The binder, a nanobody, covers a surface made of a strand rich in acidic and hydrophobic residues, a neighbouring helix and the loop that follows it. This surface belongs to a YgiT-type zinc finger domain-containing protein from Anaerolineales. All structures and binding effects here are computed, not measured.

Target sequence: MKCSVCKGTMVQETTTYKTEIDGEEIMIEDVPIWVCEQCDSSFLDDDVIEAIEDMLASLEKGLGGDEPPEEIELD

Starting binder: EVQLVESGGGLVQAGGSLRLSCAASGFVSNYLYDGWYRQAPGKQRVVVASINSGGFKLYPDSVKGRFTISRDNAKNTVYLQMNSLKPEDTAVYYCAKSSRDYGRTEIHWGQGTQVTVSS

Modelled complex:
Amino acid sequence: MKCSVCKGTMVQETTTYKTEIDGEEIMIEDVPIWVCEQCDSSFLDDDVIEAIEDMLASLEKGLGGDEPPEEIELD
Amino acid sequence: EVQLVESGGGLVQAGGSLRLSCAASGFVSNYLYDGWYRQAPGKQRVVVASINSGGFKLYPDSVKGRFTISRDNAKNTVYLQMNSLKPEDTAVYYCAKSSRDYGRTEIHWGQGTQVTVSS
């Protein structure tokens, strides 16, 4: 896979996805991410994003929370 | 009609370790994740670990590096390894299994197991 920014080779690594729910910082580990070897561009596949969103929405239902988290941080 | 049974709770001294187990009888049709929650007296129930089918593992910062969730699919059992326990970890711990049923997210809860960490 080639980087759309610099044409470098993309490799798959793992990262920690960070967000916040009800004032608590939440970390999701072992998330696969594509990272460019040359320019540090990165992206998550759409199905990885959907899995994260489903996981967070289900946790909020278990907590009785009203809204999904609005900010996304990557390491 | 899944049923969840927690085990492994008890009394432990600060700095100690416990391993909780959550045995499931039955299956859910549209599995989403397994989770561990805890509820201390007078506080709301909060998540302490979760794992989904892709192996993504979620932890709040308060337990990161001390708690580890794992799953043994052959035994239909989810574990919570708790290390470096502190008195503030004292709570009733519940396992949960989430599924999507008729477009709605459902959560199945266990009965809870008490963990008490003495100083």

Numbering runs sequentially along each chain, not by an antibody scheme. Each mutant is made from and compared with the incumbent, the best design so far.

In the model, do Y33L, Y59I and T105W together tighten or loosen the complex? They tighten it, and this mutant becomes the incumbent. In CDR1, Leu33 trades tyrosine's hydrogen bond to the target's Ser58 backbone for hydrophobic contact with its Met55 and Leu59. In CDR2, Ile59 keeps a backbone bond to target Met27 but stops touching Glu29. In CDR3, Trp105 adds the target helix's Asp54 and Ala57 to threonine's contacts. Greater burial may explain the gain, but no single mutation can be credited.

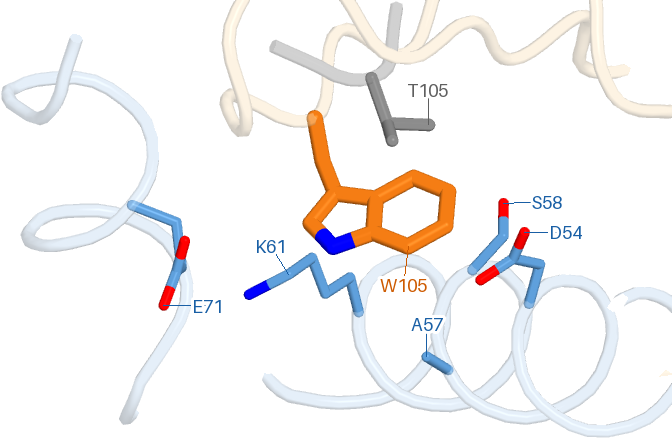
T105W is shown by target Asp54, Ala57, Ser58 and Lys61, with the old side chain gray, the new one orange and target residues blue. Throughout, dashed lines are the polar contacts of just the one model drawn; the text follows the consensus of the predictions, so the two can differ.

Is it true that N52L, F56Y and L58N would impair recognition? Yes, predicted recognition suffers badly, and the incumbent stays. The mutant cannot be placed reliably. The original CDR2 residues cover hydrophobic target side chains, including Ile26, Ile28, Ile52 and Met55, so added polarity at binder positions 56 and 58 is a plausible cause.

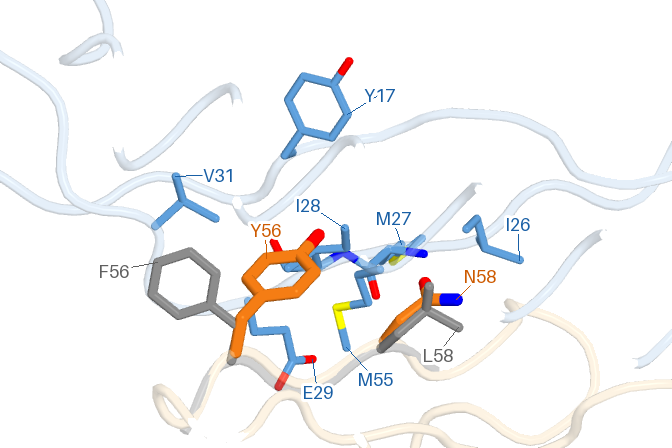
F56Y and L58N are laid onto the earlier design's pose, near target Ile26, Ile28, Val31 and Met55.

Does L58V make the nanobody bind better? No, it is predicted to bind worse, so Leu58 stays. Valine touches the same target residues, Ile26, Ile28, Met55 and Leu59, while nearby binder contacts rearrange. The shorter side chain probably fills this space between strand and helix less snugly.

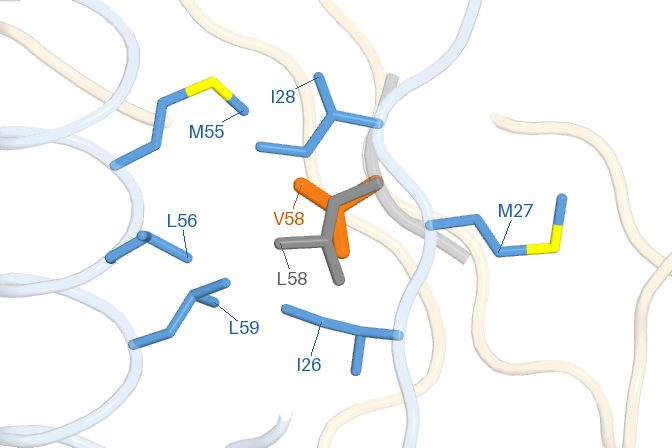
L58V is shown among target Ile26, Ile28, Met55 and Leu59.

Does I59Y strengthen binding? Yes, predicted binding strengthens, and the restored tyrosine is kept. It retains the backbone bond to target Met27 and again lies against Glu29, while binder Phe56 reaches more of its hydrophobic patch. The ring seems to seat CDR2 better along the strand.

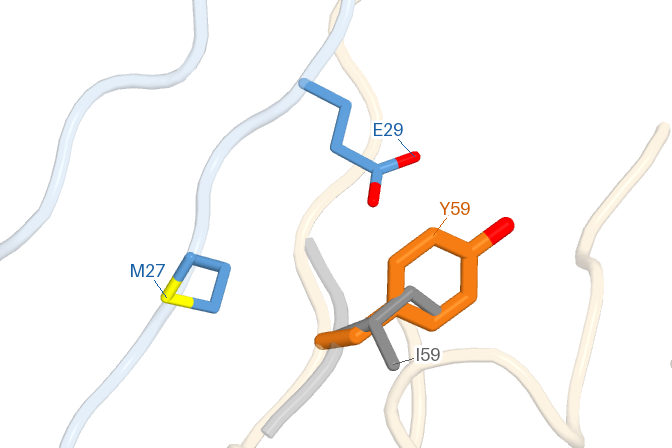
I59Y is shown beside target Met27 and Glu29.

With L58G and I107A, would the binder hold on more firmly? No, far less firmly in the prediction, and both are dropped. No dependable bound arrangement emerges. Alanine shortens a side chain that touched target Lys61, and glycine removes the leucine bridging strand and helix. Given the valine result, that second loss is the likelier cause.

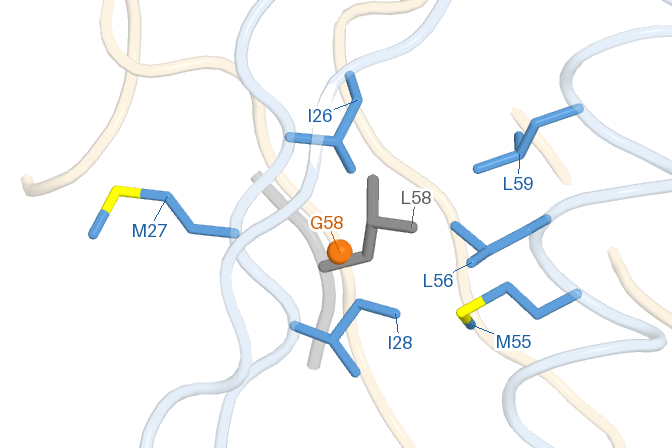
L58G is shown with target Ile26, Ile28, Met55 and Leu59.

Do L33G and K57T tighten or loosen the modelled complex? They loosen it greatly, and the incumbent stands. Gly33 gives up leucine's contacts with target Met55 and Ser58. Thr57, in CDR2, keeps the backbone bond to target Glu29 but lacks lysine's salt bridge to Asp30. Either loss could matter.

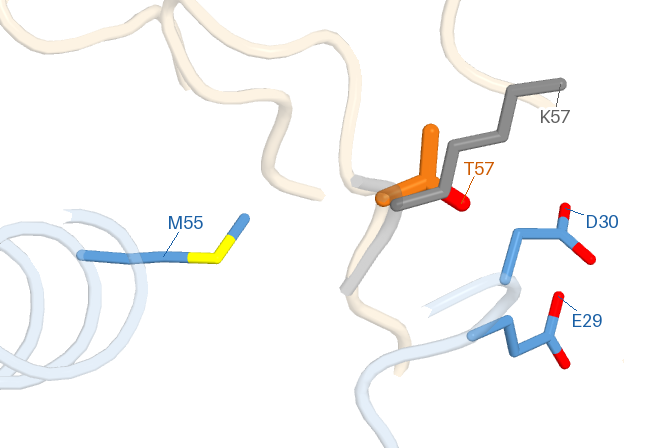
K57T is shown near target Glu29, Asp30 and Met55.

Is it true that L33N would impair recognition? No, predicted recognition stays about level, and Leu33 remains. Asparagine replaces packing against target Met55 and Ser58 with a hydrogen bond to that serine, which binder Ser98 stops bonding. These exchanges appear to cancel.

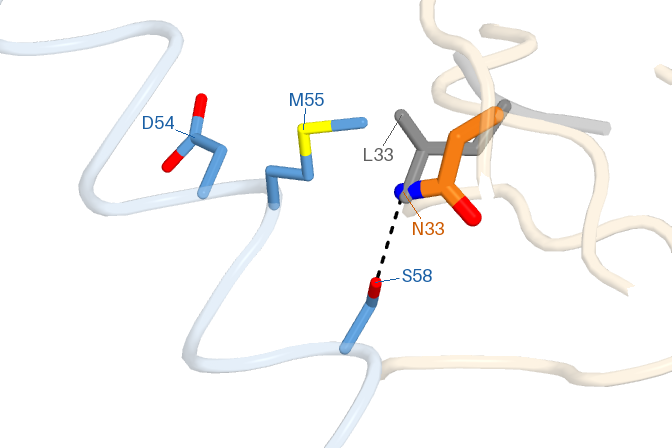
L33N is shown facing target Asp54, Met55 and Ser58.

Does I107T make the nanobody bind better? Yes, computed binding improves, and Thr107 joins the incumbent. Isoleucine at this CDR3 position rested against target Lys61, whereas threonine has no lasting partner. Other contacts vanish too, including binder Arg45's bond to the target's Gly62 backbone, so the contacts do not explain the gain.

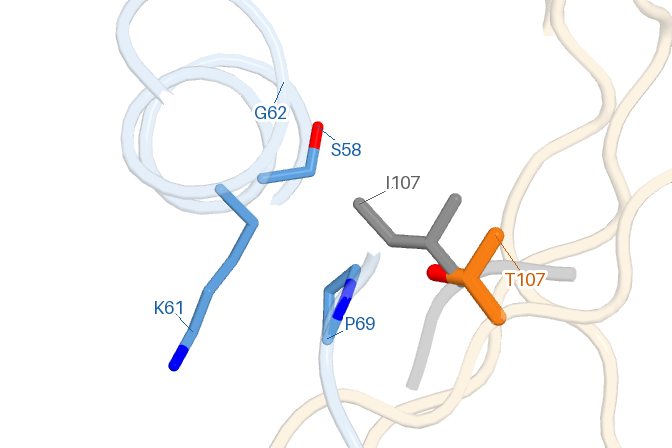
I107T is shown with target Ser58, Lys61 and Gly62.

Does W105T strengthen binding? No, predicted binding is about the same, and Trp105 stays. Tryptophan spreads over target Asp54, Ala57, Ser58 and Lys61, while threonine only grazes Ser58. Broad coverage of this largely polar patch apparently adds little by itself.

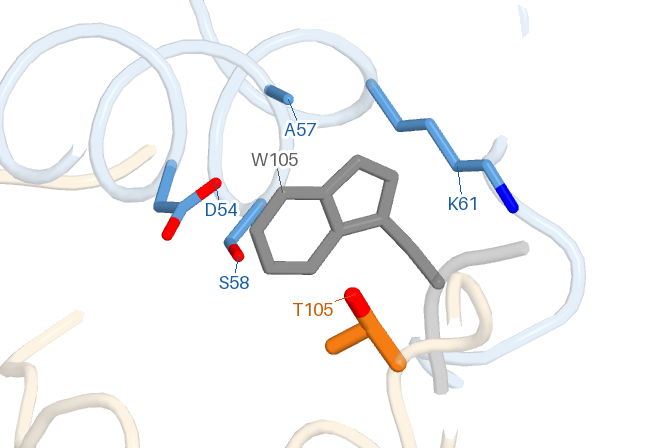
W105T is shown by target Asp54, Ala57, Ser58 and Lys61.

Would K57M give the binder a firmer hold? No, the expected hold is weaker, so Lys57 is retained. Methionine preserves the backbone bond to target Glu29 and touches Asp30, but cannot form a salt bridge. Since it resembles lysine in length, the missing charge is the likely cost.

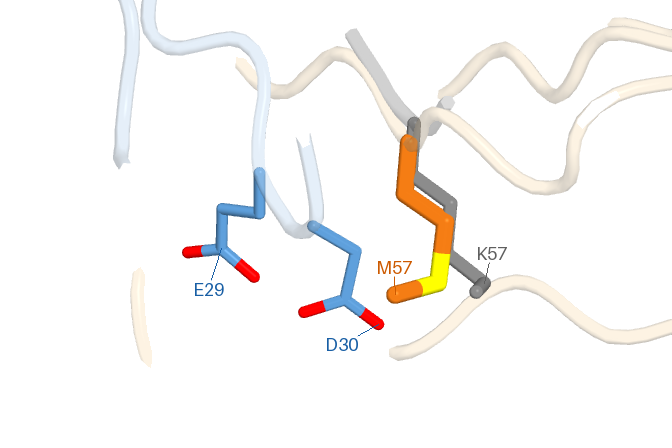
K57M is shown beside target Glu29 and Asp30.

In the model, do L33K, G55M and F56Y tighten or loosen the complex? They loosen it, and none is kept. Lys33 swaps packing for hydrogen bonds to the target's Met55 backbone and Ser58. The binder's new Met55, like the glycine before it, merely brushes target Asp30. Tyr56 loses phenylalanine's contacts with target Ile28 and Val31. Its hydroxyl may suit that hydrophobic patch poorly, though its effect is not isolated.

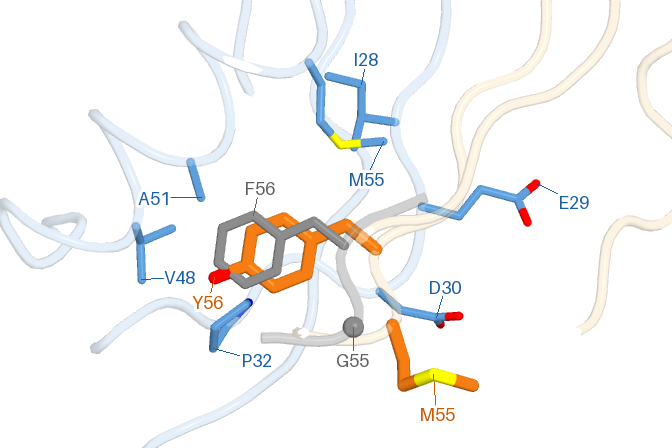
F56Y and G55M are shown with target Ile28, Asp30, Pro32, Val48 and Met55.

Is it true that K57I would impair recognition? Yes, severely in the prediction, so lysine stays. The model settles on no trustworthy placement, leaving the new contacts unknown. Isoleucine cannot pair with the charge of target Asp30, but neither can the less damaging methionine, which suggests that shape also matters.

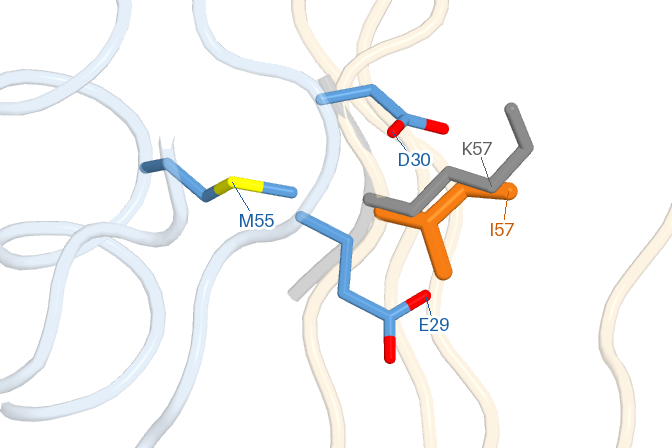
K57I is shown near target Glu29, Asp30 and Met55.

Does K57V make the nanobody bind better? No, it is predicted to bind far worse, and the incumbent holds. Valine keeps the backbone bond to target Glu29 and leans on that residue, but the Asp30 salt bridge is gone. Like isoleucine and threonine, it branches beside the backbone, which may compound the lost charge here.

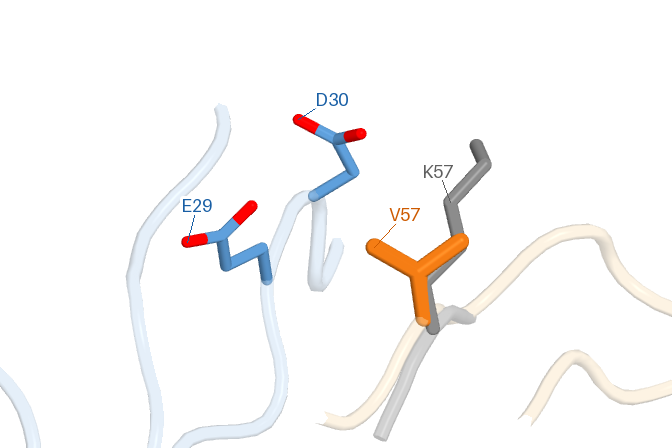
K57V is shown beside target Glu29 and Asp30.

Do F56W and W105T strengthen binding? No, computed binding weakens, and neither is adopted. Trp56 keeps most of phenylalanine's contacts but loses target Met55, and binder Lys57 loses its salt bridge. Thr105 only skims target Ser58 and Lys61. Because W105T alone changes little, the bulkier ring at position 56 is probably responsible.

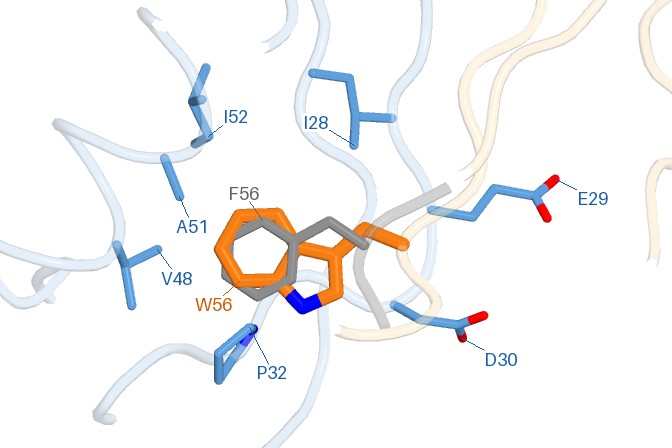
F56W is shown among target Ile28, Pro32, Val48, Ala51 and Ile52.

With Y102W, would the binder hold on more firmly? No, the predicted hold is about as firm, and Tyr102 remains. The binder shifts on the target, but neither ring at this CDR3 position makes persistent contact, which fits the lack of effect.

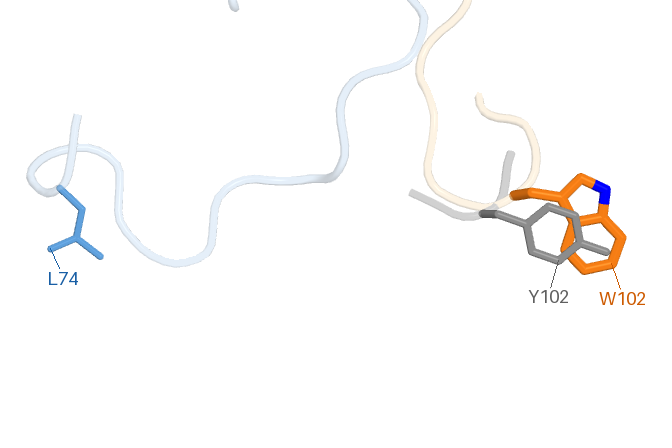
Y102W is shown with target Leu74.

Do L33N and W105Y tighten or loosen the modelled complex? They tighten it, and both enter the incumbent. Asn33 exchanges contact with target Met55 for a hydrogen bond to Ser58. Tyr105 leaves target Lys61, still covers Ala57 and Ser58, and hydrogen-bonds to Asp54. Binder Leu32 and Tyr37 also gain contacts, with target Asp54 and Glu60 respectively. L33N alone is neutral in an earlier incumbent, which points to Tyr105 or the pairing without separating them.

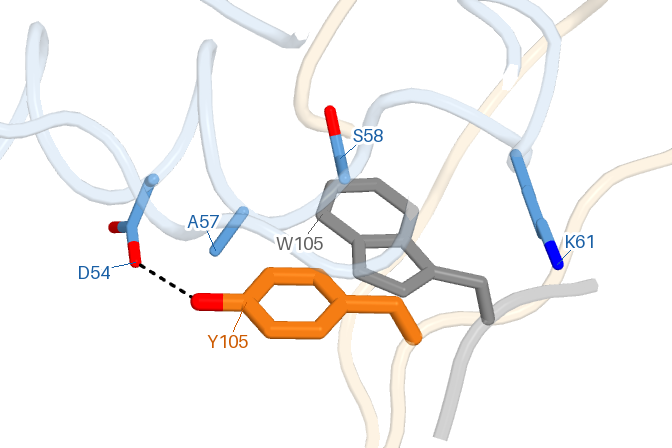
W105Y is shown by target Asp54, Ala57, Ser58 and Lys61.

This mutant is the best design overall. It differs from the start by Y33N, T105Y and I107T and is predicted to bind far better, with a confidently modelled interface.

Final binder: EVQLVESGGGLVQAGGSLRLSCAASGFVSNYLNDGWYRQAPGKQRVVVASINSGGFKLYPDSVKGRFTISRDNAKNTVYLQMNSLKPEDTAVYYCAKSSRDYGRYETHWGQGTQVTVSS

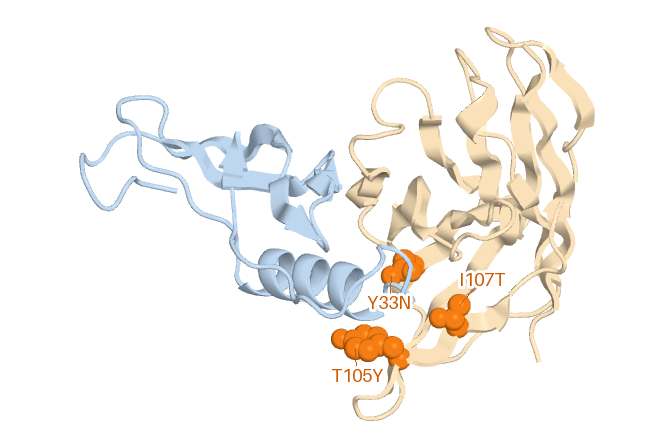
The whole final complex is shown with the target pale blue, the binder pale orange and the side chains that differ from the start as orange spheres.

The predictions favor a binder anchored by CDR2. Its Lys57 and Tyr59, with framework Asp61, pair backbone to backbone with target Glu29, Met27 and Glu25. Position 57 does best with a long, positive side chain reaching target Asp30, and position 59 prefers tyrosine to isoleucine. Binder Phe56 and Leu58 fill the hydrophobic surface between strand and helix, where size appears to matter as well as hydrophobicity.

Around the target's helix and loop, the favored combination offers hydrogen bonds: binder Asn33 to target Ser58, Tyr105 to Asp54 and, in the final complex, Thr107 to Glu60. Leucine also serves at position 33. The predictions argue against uncharged residues at 57, especially those branched beside the backbone, against shortening Leu58, and probably against a larger or more polar ring at 56. Tryptophan's extra bulk at 102 or 105 brings no clear predicted benefit.